User: How can a small protein hold a surface that offers so many different features at once: a strand with exposed backbone, greasy and aromatic side chains around it, a helix lined with small residues, and a glycine-containing loop? The target is a bacterial prolyl-tRNA synthetase associated domain-containing protein, and the binder is a 63-residue minibinder.
Target sequence: MTLETPPESQIDWPPLPTPAGALFAILADLGISYVLYHHRPVFTVEESLDIERGMPGAHCRNLFVRDKKGAMFLVVARNETAIDLKKLADMLSCGRLSFGSPDRLWAYLGVRPGSVCPFAIVNDRARQVRIVLDRSMMDYETVNYHPMENHMTIGLSPRDLLTYIRHADHEPQILDLTPAAPDESEN
Starting binder sequence: MRIIELYGGVVTFLVDSDDEEDVREVEEGARRAKREGKKPVIELIVEPEVVRKIYRRLLKFLR

Computed backbone of the complex, before any changes:
């Protein structure tokens, strides 16, 4: 019954272009304060929930998506937000969205699956990935993300997240990603 | 609890327990560092149960 979790050591990933230490240096240069929680790498939903229970504030899914024309997006949405990719494509005026491959994720954002975060946008120097933020997370005093590596989580203010993204030469698009209320709107 | 002052005015508070005196010192130290124009950072190396007890208190300095 016990299945071995695929160890990260079975995957020979290259070094991160921006490891967590480099990220922390950028945050320091920008005058951004944060809380850093060191923990074991998160591989399961149960482990993720333990982290979320201990760190109040918004916790997010970080989705790398693209359309057939090559438009690419990093979508940062609260875990509670039910994302409708068709609605999102309409809002972004792009074609039908699908998830980007791990190879594409690595090529453009320089992070591994399981460690996707908004901070990775700094690796997109050619500005080929549009970063999209769930408006609902901006109402929290604190937003929480992995800092490029999944054995840590940092909590910082939404305002400071915006400062970072703009420093990385990206203008975040803040959208209401909540789907329409189906029961009320259909009657 | 350890305090490490880094280049650029960054002051790191390392928290490895829920000892009330240590947590209070971190709260007061982070607040003081912010008033002095420094950039406090709090690092937690504790079990999840301890994070649940103290995290909300430690967030106050971000404001």
């Amino acid at each position: 019954m016990t299945l071995e979790t695929p160890p990260e050591s079975q995957i020979d990933w290259p070094p991160l272009p921006t490891p967590a230490g480099a990220l922390f240096a950028i945050l320091a240069d920008l005058g951004i304060s944060y809380v850093l929680y060191h923990h074991r790498p998160v591989f399961t939903v149960e482990e993720s929930l333990d982290i979320e229970r201990g760190m109040p504030g918004a916790h997010c899914r970080n989705l790398f998506v693209r359309d057939k024309k090559g438009a690419m997006f990093l979508v940062v949405a609260r875990n509670e937000t039910a994302i409708d990719l068709k609605k999102l494509a309409d809002m972004l005026s792009c074609g039908r969205l699908s998830f980007g491959s791990p190879d594409r994720l690595w090529a453009y954002l320089g992070v591994r699956p399981g460690s996707v975060c908004p901070f990775a946008i700094v690796n997109d120097r050619a500005r080929q990935v549009r970063i999209v933020l769930d408006r609902s997370m901006m109402d929290y005093e604190t937003v929480n993300y992995h800092p490029m590596e999944n054995h840590m989580t940092i909590g910082l203010s939404p305002r400071d997240l915006l400062t970072y993204i703009r420093h990385a030469d990206h203008e975040p698009q803040i959208l209401d990603l909540t789907p329409a209320a189906p029961d009320e709107s259909e009657n | 609890m350890r305090i490490i002052e880094l280049y650029g005015g960054v002051v790191t508070f390392l928290v490895d327990s829920d000892d009330e005196e240590d947590v209070r010192e971190v709260e007061e130290g982070a607040r003081r560092a912010k008033r002095e124009g420094k950039k406090p950072v709090i690092e937690l190396i504790v079990e999840p149960e301890v994070v649940r007890k103290i995290y909300r208190r430690l967030l106050k300095f971000l404001r």

Advisor: The binder has to satisfy the strand's backbone while matching the size and polarity of the side chains around it. Its own strand, residues 39 to 44, runs beside the target's Y34 to H38, and its second helix covers the target's G54 and P56. Structures and binding effects alike are computed, not measured; they are plausible, but remain predictions.

User: Start on the binder's strand. What does I to L at position 42 do?

Advisor: It is expected to reduce affinity, so the starting design remains the incumbent. Binder I42 pairs through its backbone with the target's Y34 and L36, and its side chain rests against V35. The model cannot place the variant reliably. Leucine is equally greasy but branches differently, so shape probably matters here.

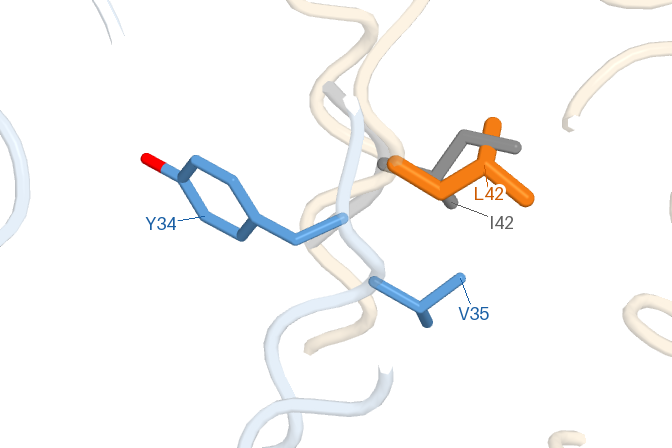
Mutation I to L at binder position 42, with the old side chain gray, the new one orange and the target's Y34 and V35 blue. Throughout, dashed lines are the polar contacts of just the one model drawn; the text follows the consensus of the predictions, so the two can differ.

User: And V to I at position 51, on the second helix?

Advisor: Affinity is again expected to fall, and the incumbent stands. Binder V51 sits against the target's Y37 and G54. Isoleucine is bulkier, which may crowd this spot, though without a dependable pose that stays an inference.

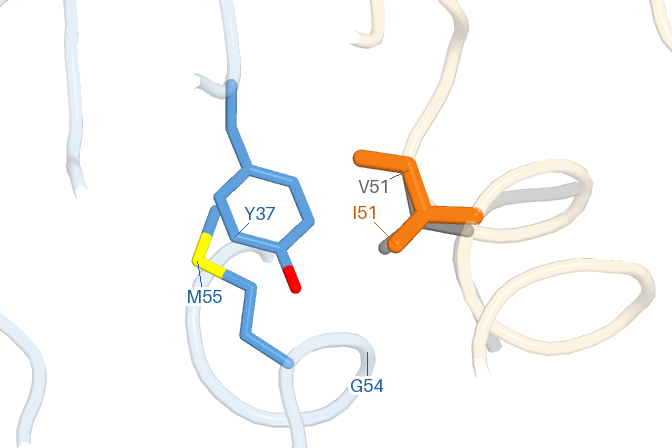
Mutation V to I at binder position 51, near the target's Y37, G54 and M55.

User: Now take V to I at position 51 together with F to R at 61 and L to V at 62.

Advisor: This variant is expected to reduce affinity strongly, and the incumbent is kept. In the incumbent, binder F61 touches the target's S33 and V35, while L62 touches S33 and Y34. Arginine puts charge where an aromatic ring was, and valine is smaller than leucine. Either could hurt, but the three mutations cannot be separated.

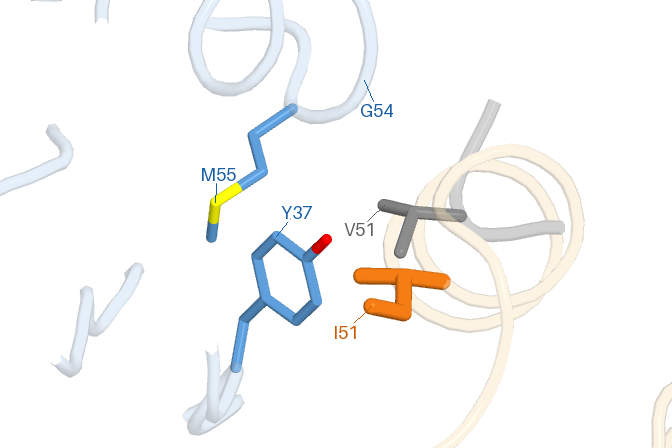
Mutation V to I at binder position 51 in the triple variant, laid onto the earlier design's pose, near the target's Y37, G54 and M55.

User: What about K to S at position 39, where the binder's strand begins?

Advisor: It is expected to enhance affinity, and the variant becomes the new incumbent. Both K39 and S39 lie against the target's G31, but with serine the neighboring binder P40 also gains contact with the target's S33. A small side chain probably fits better beside the glycine.

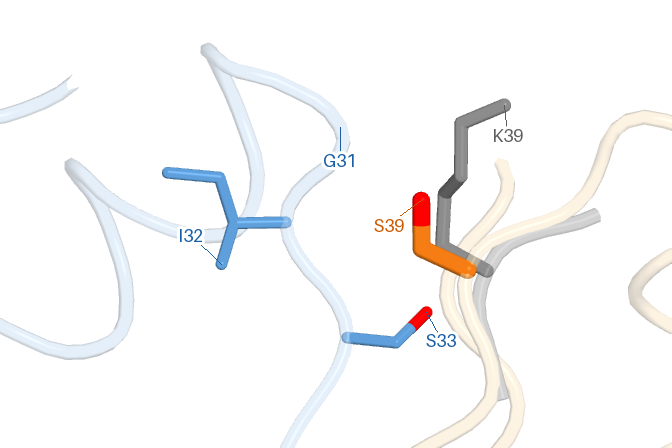
Mutation K to S at binder position 39, near the target's G31, I32 and S33.

User: With S39 in place, try L to E at position 59.

Advisor: A loss of affinity is expected, and the incumbent holds. Binder L59 packs against the target's V35 and T142. In the variant the binder sits differently: E59 hydrogen-bonds to the target's H151 but lies close to E149, another negative charge. Trading a greasy contact for a charge near its like is a probable cause.

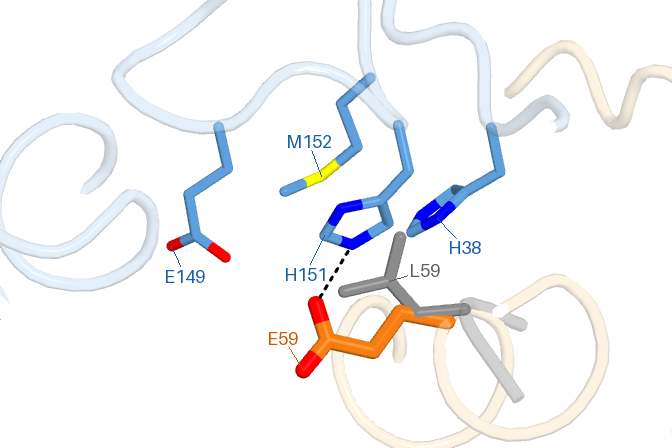
Mutation L to E at binder position 59, with the old binder laid onto the new pose, near the target's H38, E149, H151 and M152.

User: Back on the strand, how does I to V at position 42 fare?

Advisor: Poorly: it is expected to reduce affinity by a large margin, and the incumbent is unchanged. I42 still offers the target's V35 a greasy side chain and pairs with the backbone of Y34 and L36. Valine is smaller, so it may fill the space less well, but the variant's own contacts can't be read with confidence.

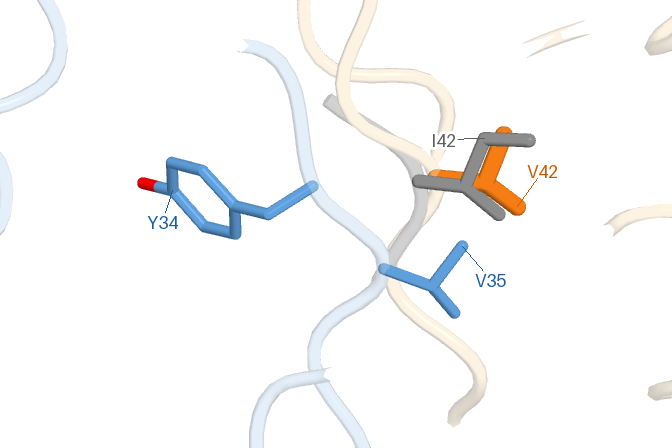
Mutation I to V at binder position 42, laid onto the earlier design's pose, near the target's Y34 and V35.

User: Next is a triple: R to D at position 52, Y to F at 55 and R to F at 63.

Advisor: Together they are expected to reduce affinity, and the incumbent stays. D52 keeps only a marginal contact with the target's G54, where R52 also reached R53. F55 loses Y55's hydrogen bond to N144 and its contacts with V35, M55 and P56. F63 gives up R63's salt bridge with the target's E141 but gains contact with S33, Y34, T142 and L156. The new greasy contacts evidently don't make up the difference; which mutation costs most is unresolved.

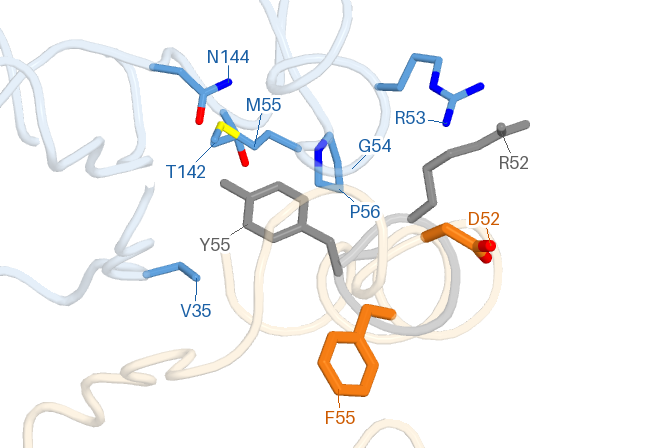
Mutations Y to F at binder position 55 and R to D at 52, near the target's V35, R53, G54, M55, P56, T142 and N144.

User: Then isolate position 63, with R to N.

Advisor: Affinity is expected to stay about the same, so the incumbent is not replaced. The salt bridge to the target's E141 disappears, and N63 only grazes S157. That suggests the salt bridge adds little on its own.

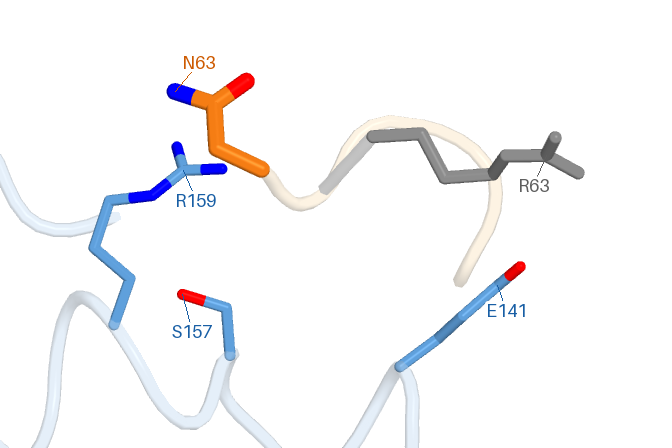
Mutation R to N at binder position 63, near the target's E141, S157 and R159.

User: What if the charge at position 43 is reversed, E to R?

Advisor: It is expected to reduce affinity strongly, leaving the incumbent in place. Binder E43 lies against the target's L36 and hydrogen-bonds to H38. Arginine replaces a negative charge with a positive one beside a histidine that can itself be positive, a plausible reason for the loss. No reliable pose shows what R43 does.

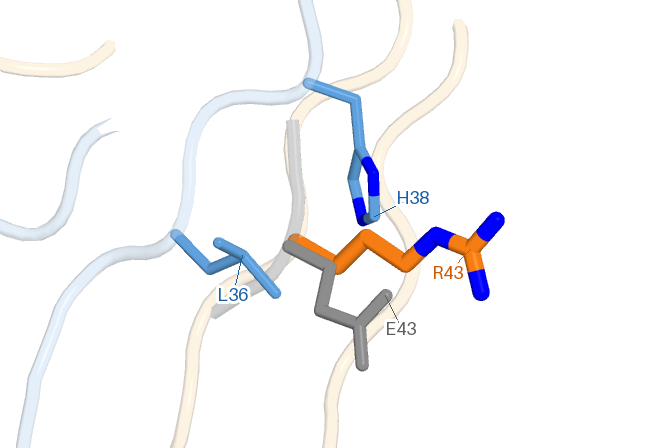
Mutation E to R at binder position 43, laid onto the earlier design's pose, near the target's L36 and H38.

User: And E to F at position 47, in the loop after the strand?

Advisor: A large drop in affinity is expected; the incumbent remains. Yet E47 has only a slight contact with the target's Y37, and F47 has no trustworthy placement. The contacts do not explain the size of this effect.

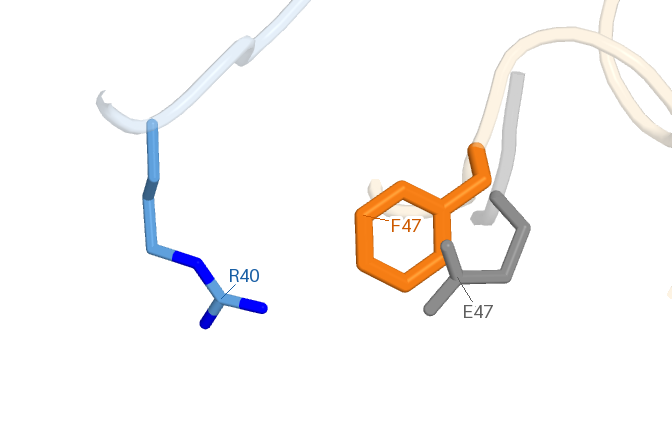
Mutation E to F at binder position 47, with the target's R40 drawn.

User: Position 44 faces the target too. Consider L to T.

Advisor: It is expected to reduce affinity strongly, and the incumbent persists. Binder L44 packs against the target's V35 and Y37 and pairs by backbone with L36 and H38. Threonine is smaller and more polar, so it likely suits that greasy pair less well, though its pose is uncertain.

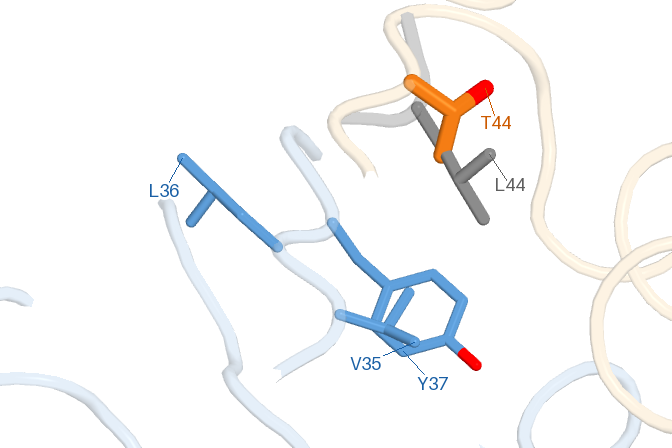
Mutation L to T at binder position 44, near the target's V35, L36 and Y37.

User: Would L to I at 44 behave differently, since it stays greasy?

Advisor: It is still expected to reduce affinity, though less severely than threonine, and the incumbent is retained. I44 keeps its contacts with the target's V35 and Y37 but loses backbone pairing with H38. Nearby, binder I42 lets go of V35 and V51 of Y37 and G54, while P48 gains contact with those last two. Greasiness alone seems insufficient; side-chain shape probably counts.

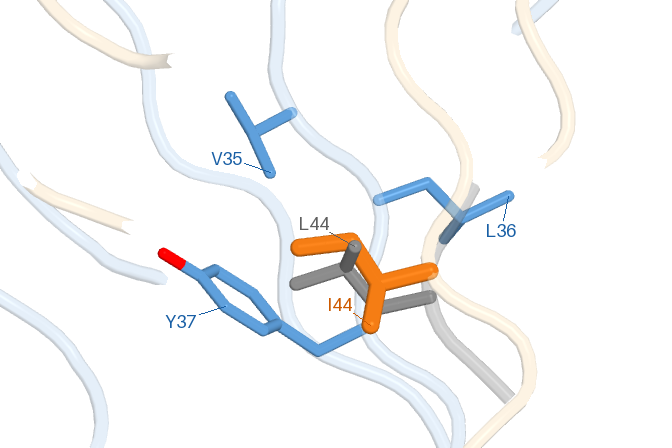
Mutation L to I at binder position 44, near the target's V35, L36 and Y37.

User: Return to position 39, now with S to N.

Advisor: Affinity is expected to decrease, and the incumbent keeps S39. N39 still touches the target's G31 and adds hydrogen bonds to S33 and to the backbone of I32 and S33. However, binder P40 loses S33, and V51 loses Y37 and G54. Asparagine's larger size may disturb the fit, outweighing the extra bonds.

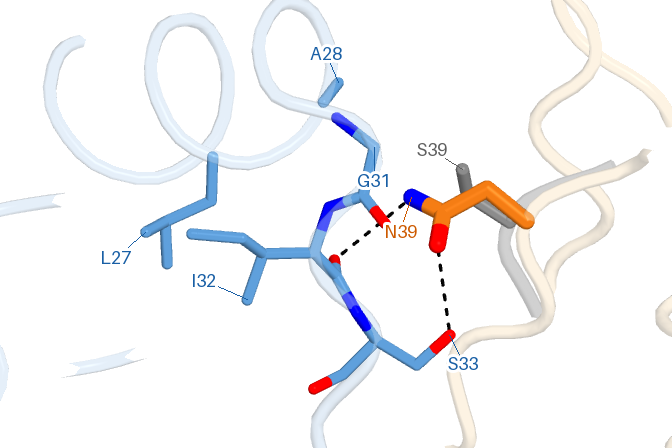
Mutation S to N at binder position 39, near the target's L27, A28, G31, I32 and S33.

User: Position 6 is on the binder's first strand. What does L to R do there?

Advisor: It is expected to enhance affinity, and the variant becomes the incumbent. Neither L6 nor R6 holds a steady contact with the target, and the only listed change is that binder L59 loses V35. The contacts offer no explanation for the gain.

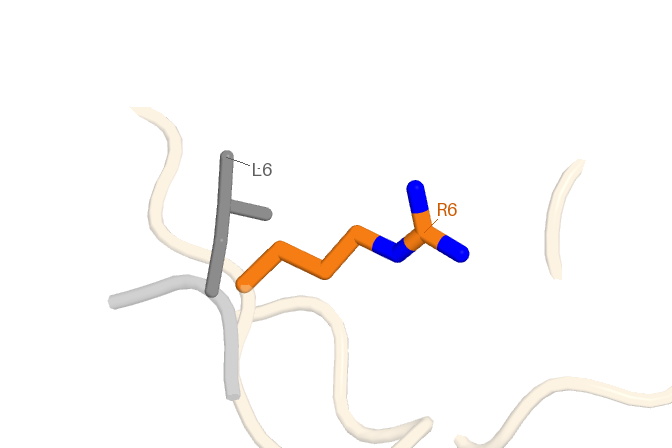
Mutation L to R at binder position 6, where no target residue is close enough to be drawn.

User: With R6 aboard, test L to R at position 59.

Advisor: The expected result is a large reduction in affinity, so the incumbent stays. L59 now packs against the target's T142; the model gives no dependable position for R59. A long, charged side chain is probably a poor substitute for leucine here.

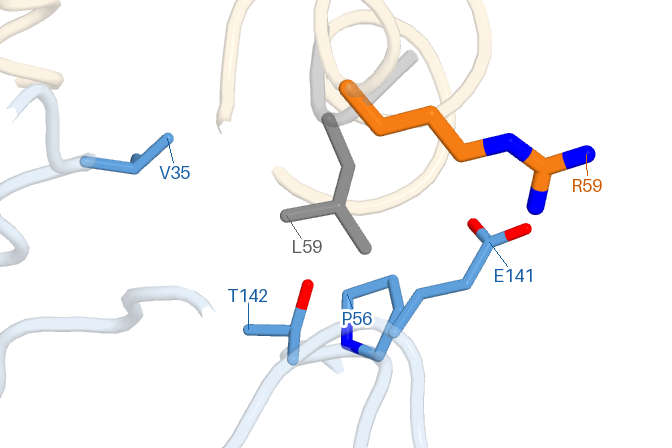
Mutation L to R at binder position 59, near the target's V35, P56, E141 and T142.

User: Another triple: I to L at position 42, P to E at 48 and Y to V at 55.

Advisor: This combination is expected to enhance affinity, and it becomes the incumbent. L42 keeps I42's contacts with the target's Y34, V35 and L36. E48 has no steady contact. V55 loses Y55's hydrogen bond to N144 but packs against Y37 and P56. The binder also shifts, bringing its Y7 against the target's F24, A25 and A28. That aromatic contact may help, but no single mutation can claim the gain.

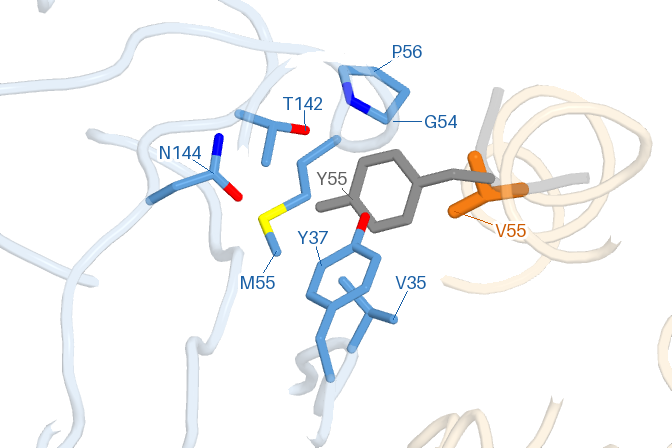
Mutation Y to V at binder position 55, near the target's V35, Y37, G54, M55, P56, T142 and N144.

User: From there, combine Y to R at position 7, L to I at 42 and R to L at 52.

Advisor: Affinity is expected to fall sharply, and the incumbent is kept. R7 loses all of Y7's contacts with the target's helix. I42 keeps the contacts L42 had, and L52 still touches G54 while removing a positive charge near the target's R53. Losing the aromatic contact is the likeliest cause, but the variant doesn't isolate it.

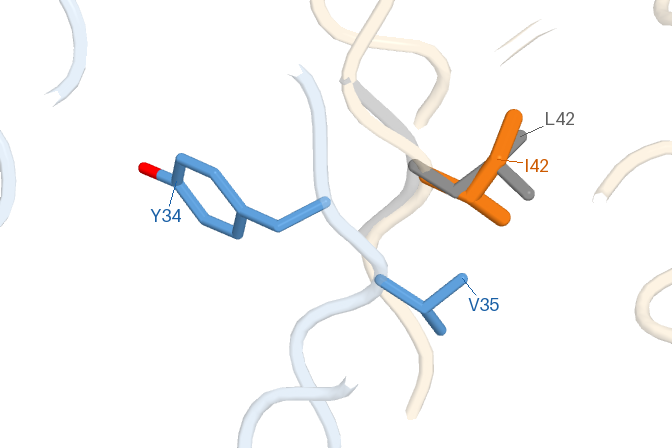
Mutation L to I at binder position 42, near the target's Y34 and V35.

User: What about Y to G at position 7, V to A at 55 and L to E at 59 together?

Advisor: A large reduction in affinity is expected, and the incumbent survives. Y7, V55 and L59 together cover the target's F24, A25, A28, V35, Y37 and P56. The replacements are smaller or charged, which probably strips away greasy contact, though the pose is unreliable and the shares are unknown.

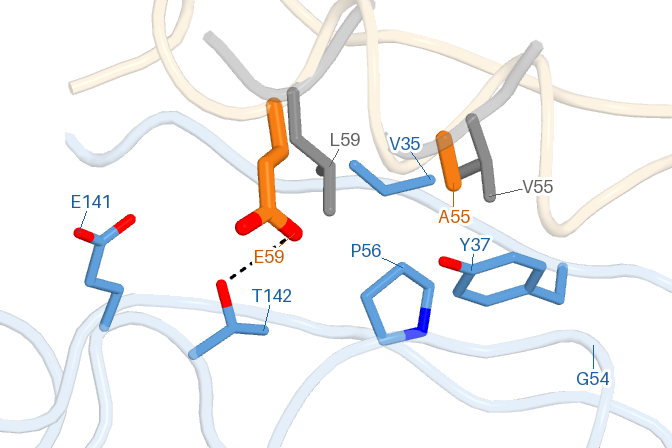
Mutations L to E at binder position 59 and V to A at 55, near the target's V35, Y37, G54, P56, E141 and T142.

User: Which design is best overall, and what does this target want from a binder?

Advisor: The best is the incumbent carrying R6, S39, L42, E48 and V55, which is expected to enhance affinity greatly over the starting design.
Final binder sequence: MRIIERYGGVVTFLVDSDDEEDVREVEEGARRAKREGKSPVLELIVEEEVVRKIVRRLLKFLR

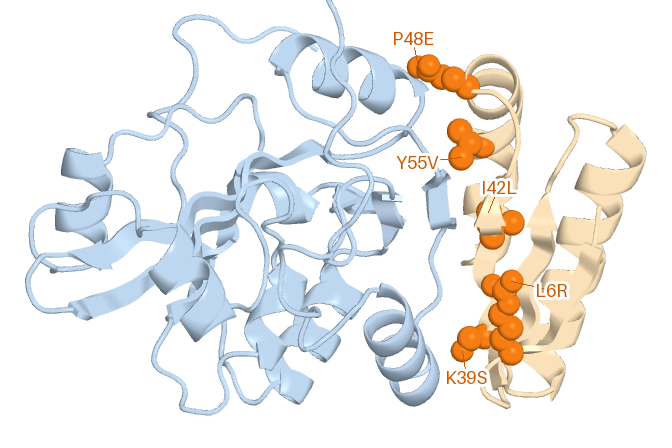
The whole final complex, with the target pale blue, the binder pale orange and the side chains that differ from the start as orange spheres.

The predictions favor a binder strand that pairs with the target's Y34 to L36. Position 44 wants leucine: threonine and isoleucine both lose. Position 42 wants a greasy side chain, but the choice is context-dependent, since leucine loses alone yet belongs to a winning combination. Position 43 favors glutamate near the target's H38, not arginine. Position 39 favors small serine beside G31 over lysine or asparagine, even though asparagine adds hydrogen bonds.

On the helix, position 59 should stay greasy to cover V35 and P56; both charges tested alone there lose. Valine at 55 works within the final combination, and Y7 appears valuable against F24, A25 and A28, though it was never tested alone. Avoid isoleucine at 51 and phenylalanine at 47. Position 63 tolerates asparagine, and arginine at 6 helps for reasons the contacts don't reveal.